Reading a nanobody interface with a DUF302 domain-containing protein

The starting design is a nanobody (VHH) of 126 residues that rests all three of its CDR loops against a mostly helical surface of a DUF302 domain-containing protein. The structures and binding outcomes here are predictions, with no measured affinities behind them.

Target sequence: MKRLMTAAAAALIAATPALADFEERRSTDDVATVMDRLEAAVNTAGATVFARVNHGAGAVSVDMELVDAELLVFGNPMLGTPALQDDIRAGLMLPLRVLVYADGEGSVITWETPEGMFDGLEIAAEAPYLERMNGALNNLTAAAAGE

Starting design: EVQLLESGGGLVQAGDSLRLSCAASGRTFVLEAMGWFRQAPGKEREFVAAIDLFDGSTYYADSVKGRFTISRDNAKNTVYLQMNSLKPEDTAIYYCAALGLFGSRDRYYPGSYNYWGQGTQVTVSS

This is the structural model for those sequences.
């Protein structure tokens, strides 16, 4: 009996909603170069860099292999405070975070959408700070990509 | 640094149309919105129109709604103000303004805007 083994397609579709919460851009430049541009763009835009975490260096410190990967943690209270006022648990997801990692010939810049980041919180889908966060992430990651 | 350069002002007759342009240059990734304000002699600078650069949402003063259209050329960091059915009371210096990513969100308030052009004169004669 041939069964409609679209289970593989259904399994892929079931995973896709979680992947739809992640955005990405690609750059032909290496991780350090893209991260330097991202950090500079954040500073120029008037936000604060709270941390630049080098996951690759972390792996080396324990004699493990990892592709180059760095995380930038940054924010501005004008943008983040309204989310915290609506649900203080948004503080688990803020400040904003962008990851850059090596992939083949260059780098991938990736981040969580604000909608996905706050899923399950008391955050209205139409909250105006979601649009602002999306716009900031899109502009800053484009600058990081060299666009 | 962001620089805004207006163009397209001039002298026209009531009922005519005019199109203003504003080109943004420099570190334009810091911009969230662009818009237009105007100032007639002896009056305060007043809001005309704005456009959000991320999603294209537009905002208009009641006095220009239905006559003016703001738009954006994504390829050039340029915004336009199409001004139709011009009236003598539209006579003013028109200023391009831009709002930064992390500033105030009140698009109607001139104090929210971080960057300003030098202005272009629009004169509508009867």
């Amino acid at each position: 009996m041939k069964r409609l083994m679209t289970a593989a397609a259904a399994a892929l579709i079931a995973a896709t909603p979680a992947l739809a919460d992640f955005e990405e851009r690609r750059s032909t430049d290496d991780v350090a170069t893209v991260m330097d541009r991202l950090e500079a763009a954040v500073n120029t835009a008037g936000a604060t860099v709270f941390a630049r975490v080098n996951h690759g260096a972390g792996a080396v410190s324990v004699d493990m292999e990892l592709v180059d990967a760095e995380l930038l943690v940054f924010g501005n209270p004008m943008l983040g405070t309204p989310a915290l006022q609506d649900d203080i648990r948004a503080g688990l997801m803020l400040p904003l975070r962008v990851l850059v990692y090596a992939d083949g010939e260059g780098s991938v810049i990736t981040w969580e959408t604000p909608e996905g980041m706050f899923d399950g919180l008391e955050i209205a889908a139409e909250a105006p700070y979601l649009e602002r966060m999306n716009g900031a992430l899109n502009n800053l990651t484009a600058a990081a990509a060299g666009e | 640094e962001v620089q805004l350069l207006e163009s397209g002002g001039g002298l026209v007759q009531a009922g005519d149309s005019l199109r203003l342009s504003c080109a943004a240059s420099g570190r334009t990734f810091v911009l969230e919105a662009m818009g237009w304000f105007r100032q007639a002699p002896g009056k305060e600078r007043e809001f005309v129109a704005a456009i959000d650069l991320f999603d294209g949402s537009t905002y208009y003063a009641d006095s220009v709604k239905g006559r003016f259209t703001i738009s954006r050329d994504n390829a050039k960091n340029t915004v336009y103000l199409q001004m139709n059915s011009l009236k003598p009371e539209d006579t003013a210096i028109y200023y391009c303004a831009a709002l930064g990513l992390f500033g105030s969100r009140d698009r109607y308030y001139p104090g929210s805007y971080n960057y300003w052009g030098q202005g272009t004169q629009v004169t509508v004669s009867s």

Numbering runs sequentially along each chain, not by an antibody scheme. In CDR1, binder F29 lies among target A41, T44, L140 and A143, while binder E32 forms a salt bridge with target R132. CDR2 sits over the target helix from E131 to N138. In CDR3, binder L101 and F102 cover a largely nonpolar patch, and the loop's backbone hydrogen-bonds to target R132. Each candidate is made from, and compared with, the best design so far, called the working design. Substitutions always refer to the binder.

The first candidate is F29->L/G103->Y. F29 has the contacts just described, and the backbone of G103 hydrogen-bonds to target R132. The pair is predicted to bind much more weakly. No reliable bound arrangement emerges, so there are no new contacts to read. Losing the ring or crowding the glycine's place could each be responsible.

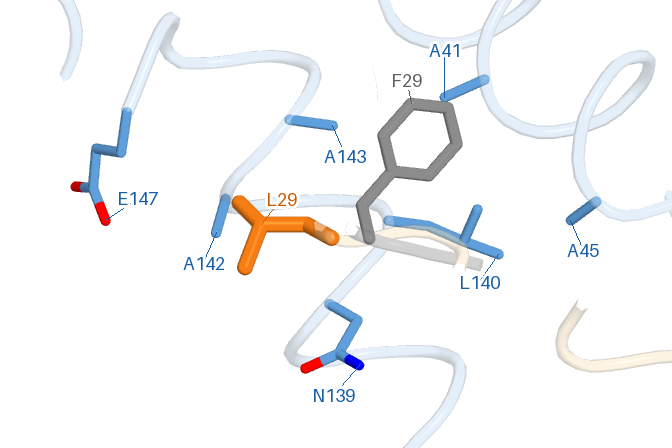
F29->L near target A41, N139, L140 and A143, with the old side chain gray, the new one orange and target residues blue. The close-ups each come from a single predicted structure, whose polar contacts are dashed; the text goes by what most predictions agree on, which may be fewer bonds.

Next comes L31->F in CDR1, where the leucine engages target N139 only through a backbone hydrogen bond. This candidate is expected to be a weaker binder. Its placement is uncertain, and because phenylalanine offers the same backbone, the original contact does not explain the loss.

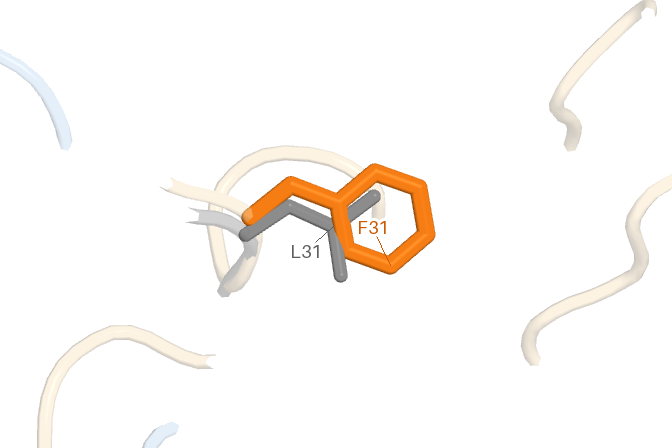
L31->F, with no target residue close enough to be drawn.

L101->F enlarges a side chain that lies against target A136 and L140, on a backbone bonded to target R132. The substitution is predicted to be very damaging, and the complex cannot be modelled with confidence. A rigid ring may not fit where leucine does, and making room could strain the backbone bond.

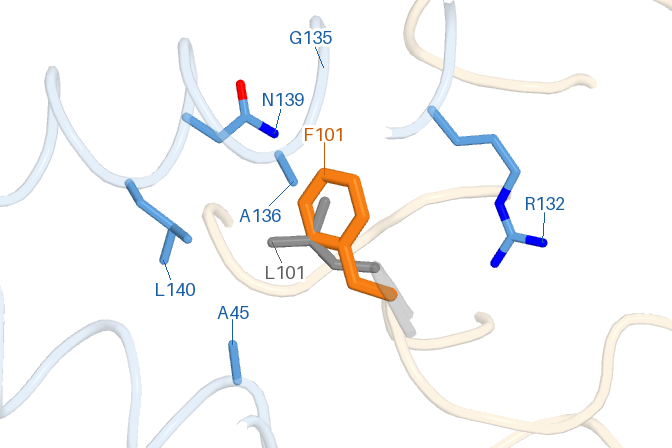
L101->F among target A45, R132, A136 and L140.

V30->I adds one carbon to a residue touching target T44 and A45. The candidate is predicted to bind more weakly. Its contacts are unresolved, but valine may already fill the space available against this helix.

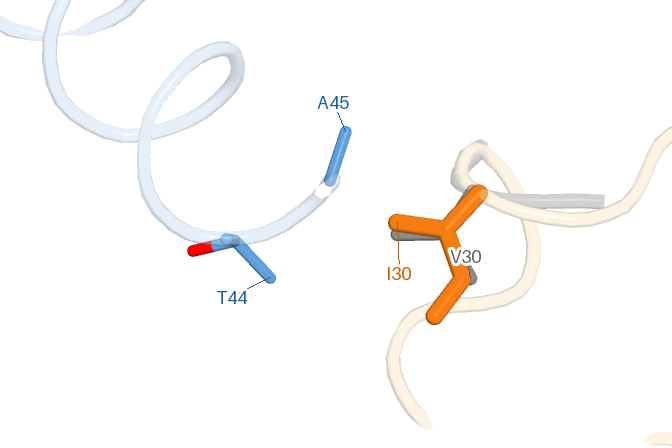
V30->I beside target T44 and A45.

In L31->I/E32->I/S104->L, the outgoing residues provide a backbone bond to target N139, the salt bridge to target R132 and a glancing contact with target M78, respectively. A much weaker binder is expected, with no dependable placement. Isoleucine cannot pair with arginine's charge, so the lost salt bridge is a plausible cause, though it is not tested separately.

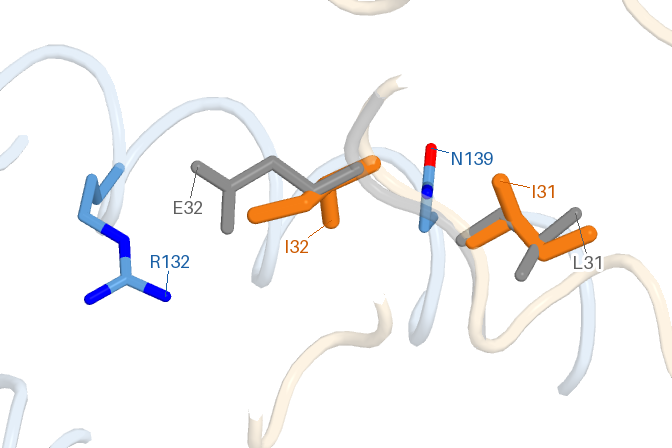
E32->I and L31->I, overlaid on the earlier design's pose, with target R132 and N139.

E32->G/F54->Q replaces the same salt-bridge partner along with a CDR2 ring that covers target N134, G135 and N138. Binding is predicted to be much weaker, and the new interface is undefined. A helical glycine such as target G135 leaves a flat spot that suits an aromatic ring, so this candidate may give up both a shape match and a charge pair.

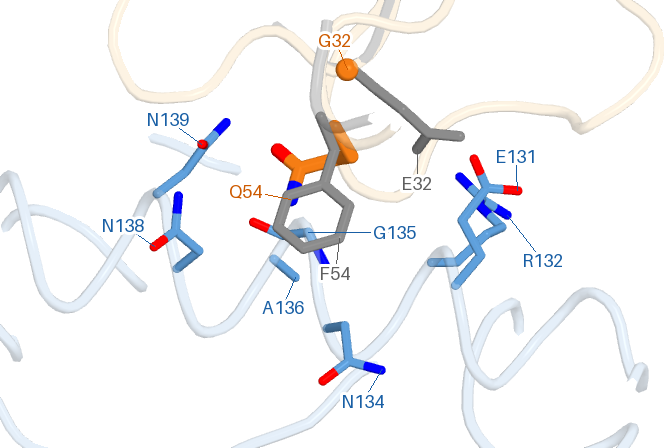
F54->Q and E32->G, overlaid on the earlier design's pose, with target R132, N134, G135 and N138.

F29->N/D52->E/R105->N alters every CDR. F29 occupies the patch around target L140, D52 sits near the like-charged target E131, and R105 touches target P128 and R132 while bonding to the backbone of the former. The combination is predicted to be severely damaging and yields no trustworthy structure. Small, polar asparagine seems a poor substitute for the ring, although the other substitutions may contribute.

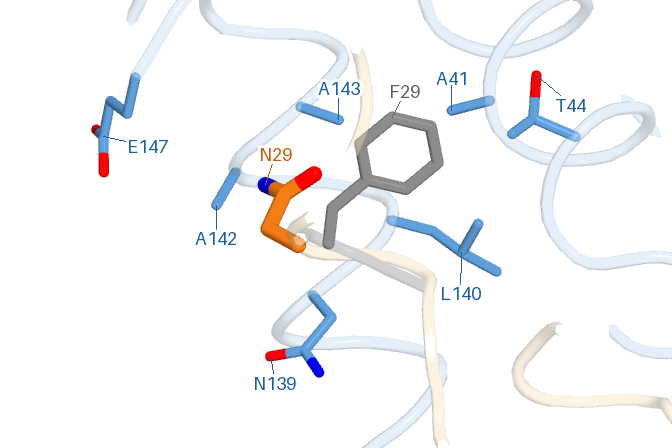
F29->N near target A41, T44, L140 and A143.

The next candidate is F54->Q/G100->E/F102->W. F54 lies over target G135, G100 just grazes target R132, and F102 nestles among target A45, A47, N76, L79 and A136. It is predicted to bind far more weakly, with no settled position on the target. The larger CDR3 residues may be crowded, an effect that cannot be separated from losing the CDR2 ring.

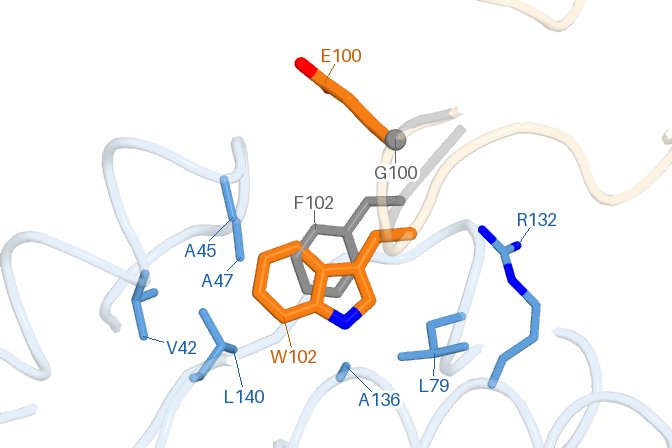
F102->W and G100->E, overlaid on the earlier design's pose, with target A45, A47, L79, R132 and A136.

D55->S changes a CDR2 aspartate that presses against target E131, putting negative charges side by side. This candidate is predicted to bind more tightly and becomes the working design. Serine keeps the contact and hydrogen-bonds to the glutamate. The likely reason for the gain is that a repulsion has become an attraction.

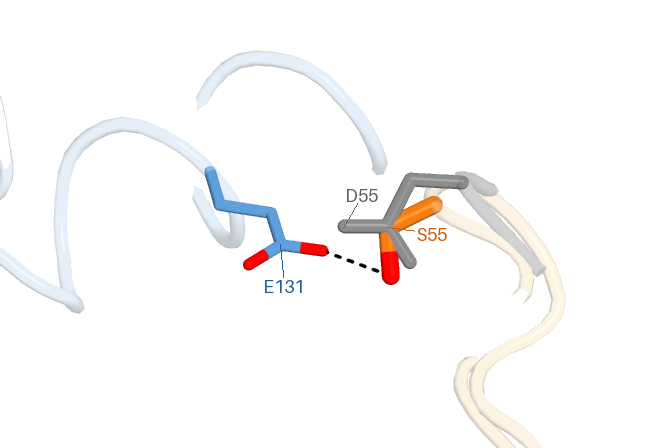
D55->S beside target E131.

F29->L is now made alone, replacing the ring that meets target A41, T44, L140 and A143. The result is expected to be a much weaker binder, and it cannot be placed reliably. Here the loss belongs to a single substitution. Since leucine is also hydrophobic, the patch probably needs the size or flat shape of phenylalanine.

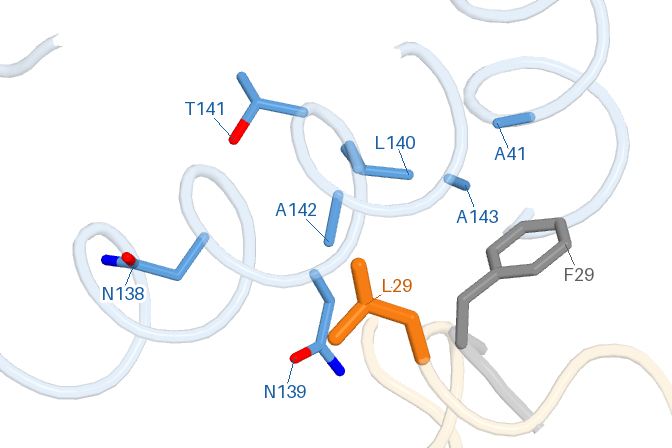
F29->L, overlaid on the earlier design's pose, with target A41, N139, L140 and A143.

S104->L changes a CDR3 serine that has no consistent target contact in the working design. It is predicted to be tolerated, leaving binding about the same, and is not carried forward. The leucine does reach target M78, but that contact may bury too little surface to matter.

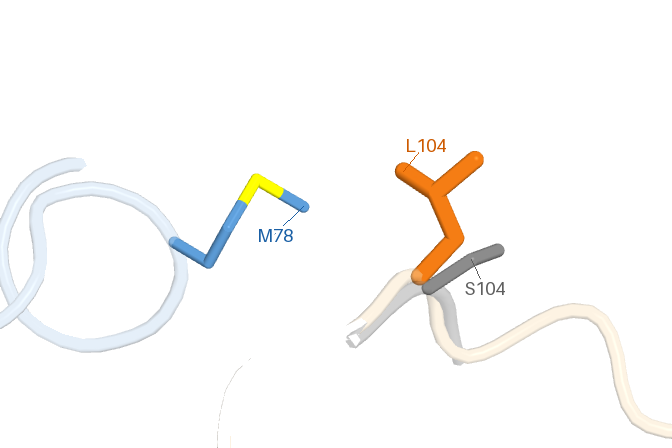
S104->L beside target M78.

L31->F returns, now in the presence of binder S55, with the leucine still bonded to target N139 through its backbone. The candidate is predicted to bind more weakly. That bond survives, and binder R105 gains a salt bridge with target E131, so the contacts do not account for the decline.

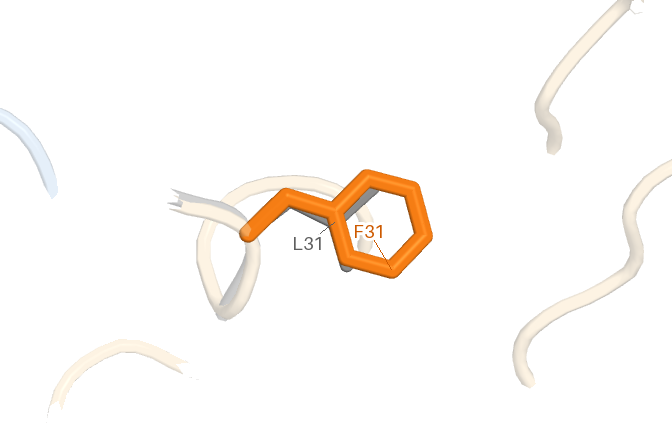
L31->F, with no target residue near enough to appear.

L31->F/S104->L/R105->S combines those two substitutions with a third. L31 has its backbone bond to target N139, S104 has no lasting partner, and R105 lies against the similarly positive target R132. The set is predicted to be advantageous, and all three enter the working design.

Binder S105 still touches target R132, binder F31 keeps the backbone bond, and binder L104 only brushes target M78 and R132. Elsewhere, binder F102 gains contact with target L140, while binder R107 comes near the like charge of target R132. Removing the charge at binder position 105 is a tempting explanation, since neither companion helps alone. However, R105->S is not tested by itself, and the gain may depend on the combination.

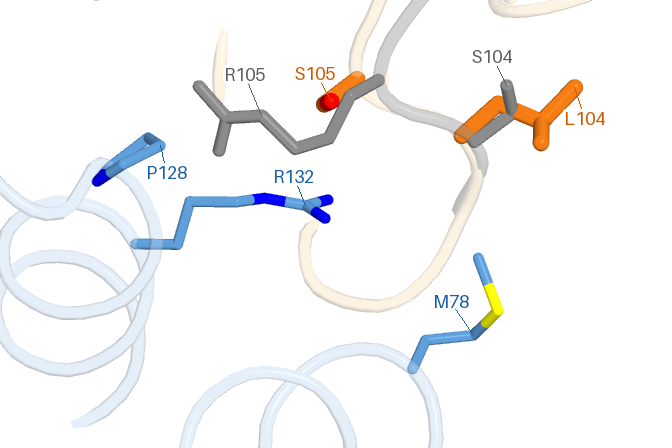
R105->S and S104->L with target M78, P128 and R132.

R27->N/D52->Q replaces a CDR1 arginine that touches target T44 and the aspartate still close to target E131. This candidate is expected to be a stronger binder, and both substitutions are kept. Binder N27 retains the threonine contact, and binder Q52 rests against the glutamate. Binder L104 also settles onto target M78, and binder R107 is no longer close to target R132. Reduced repulsion is a reasonable inference, though the two substitutions cannot be credited separately.

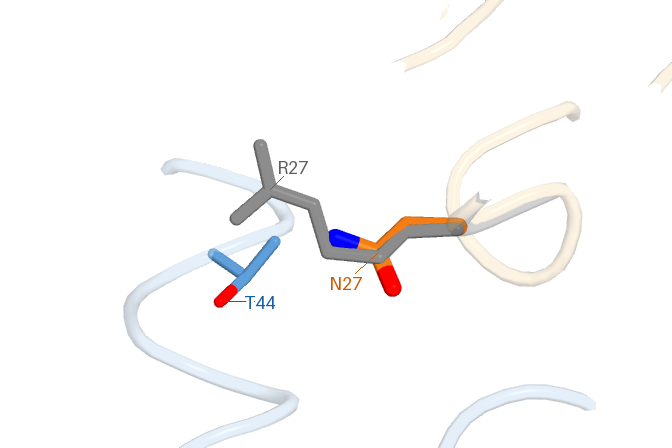
R27->N beside target T44.

F29->H puts a different ring at the position held by target A41, T44, L140 and A143. It is predicted to bind much more weakly. Histidine keeps the backbone bond to target N139, but now touches target N139, A142 and A143 and bonds to the backbone of target E147. The new hydrogen bond apparently cannot repay the lost nonpolar contacts. Together with the leucine result, this suggests that the site needs a side chain both aromatic and hydrophobic.

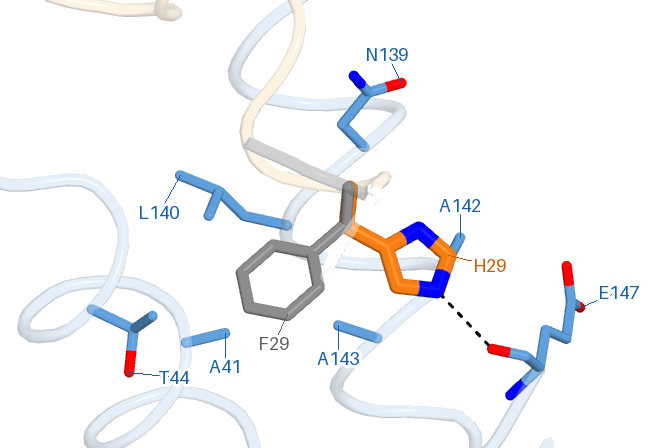
F29->H with target A41, T44, N139, L140, A142, A143 and E147.

V30->W/F54->Q exchanges the valine against target T44 and A45 and the ring over target N134, G135 and N138. The pair is predicted to be highly damaging, leaving no credible bound structure. Tryptophan may be too large where even isoleucine is unfavorable. Every candidate containing F54->Q fares badly, but each also carries other substitutions.

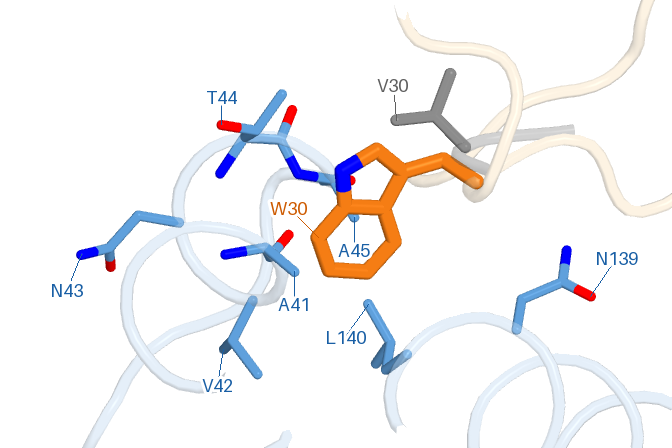
V30->W, overlaid on the earlier design's pose, with target A41, T44, A45 and L140.

L101->R/G103->Q/S105->Q reworks CDR3. L101 contacts target A136, N139 and L140, the backbones of L101 and G103 bond to target R132, and S105 touches that same arginine. Far weaker binding is predicted, and the new contacts cannot be established. A positive charge in a nonpolar site beside an arginine is probably costly, and losing glycine may also distort the loop.

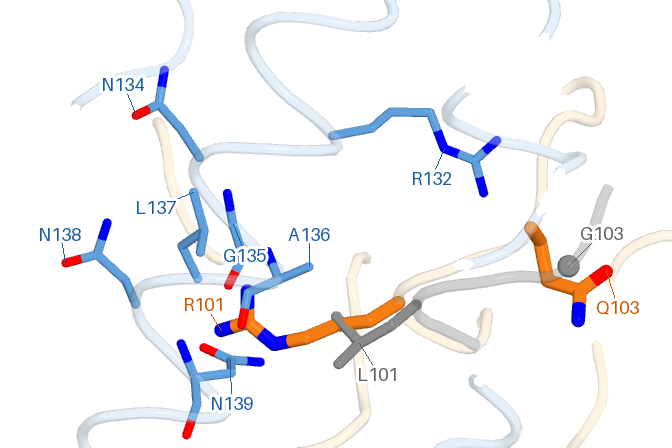
L101->R and G103->Q, overlaid on the earlier design's pose, with target R132, A136 and N139.

Q52->D/S55->D/L104->S restores three starting residues. In the working design, Q52 and S55 both touch target E131, the serine through a hydrogen bond as well, and L104 lies against target M78. The candidate is expected to be a much weaker binder. Binder D52 holds no stable contact, binder D55 again faces the negative glutamate, and binder S104 only skims target M78 and R132. Binder L101 also loses its contact with target N139. Renewed repulsion is the likeliest reason, given that D55->S helps alone whereas S104->L alone changes little.

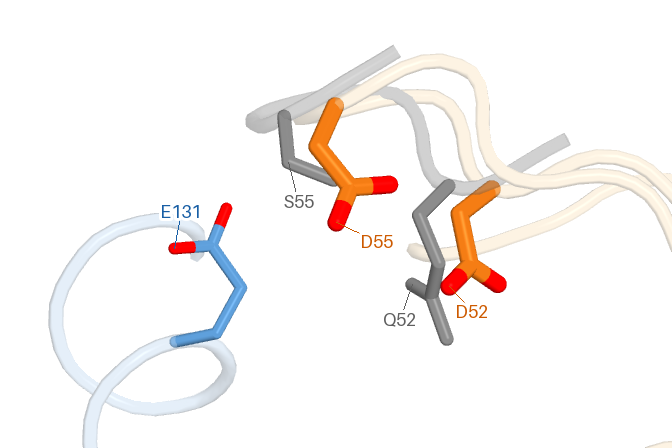
S55->D and Q52->D beside target E131.

The best design overall carries R27->N/L31->F/D52->Q/D55->S/S104->L/R105->S. It is predicted to bind much more tightly than the starting design, and its interface is modelled with confidence.

Final design: EVQLLESGGGLVQAGDSLRLSCAASGNTFVFEAMGWFRQAPGKEREFVAAIQLFSGSTYYADSVKGRFTISRDNAKNTVYLQMNSLKPEDTAIYYCAALGLFGLSDRYYPGSYNYWGQGTQVTVSS

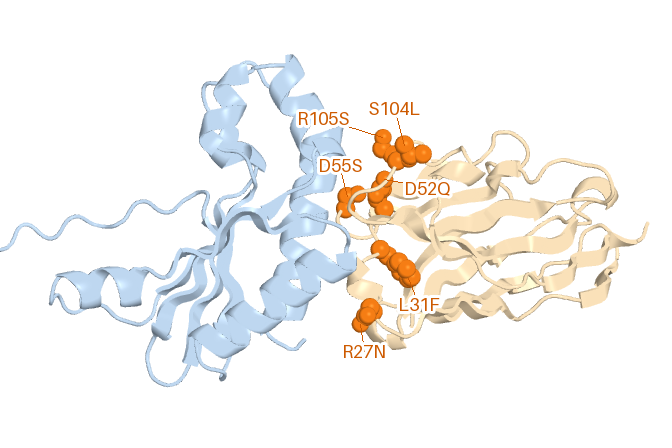
The whole final complex, with the target pale blue, the binder pale orange and the side chains that differ from the start as orange spheres.

For this target, the predictions favor a closely fitted hydrophobic center. The clearest requirement is phenylalanine at binder position 29, against target A41, T44, L140 and A143, where neither leucine nor histidine can stand in. Binder V30 and L101 are preferred to the larger isoleucine and phenylalanine, respectively. Binder F54 and F102 supply further aromatic contacts, while the acid of binder E32 and the backbones of binder L101 and G103 hold target R132. The case for keeping binder E32, F54, F102 and G103 rests on their contacts and on combined substitutions only.

Around that center, the predictions favor neutral polar side chains: serine at binder position 55 to hydrogen-bond with target E131 and, less directly supported, glutamine at 52 and serine at 105. Binder N27, F31 and L104 belong to the best design without any demonstrated benefit of their own. The things to avoid appear to be acids facing target E131, positive charges beside target R132, and added bulk or polarity where nonpolar side chains already fit.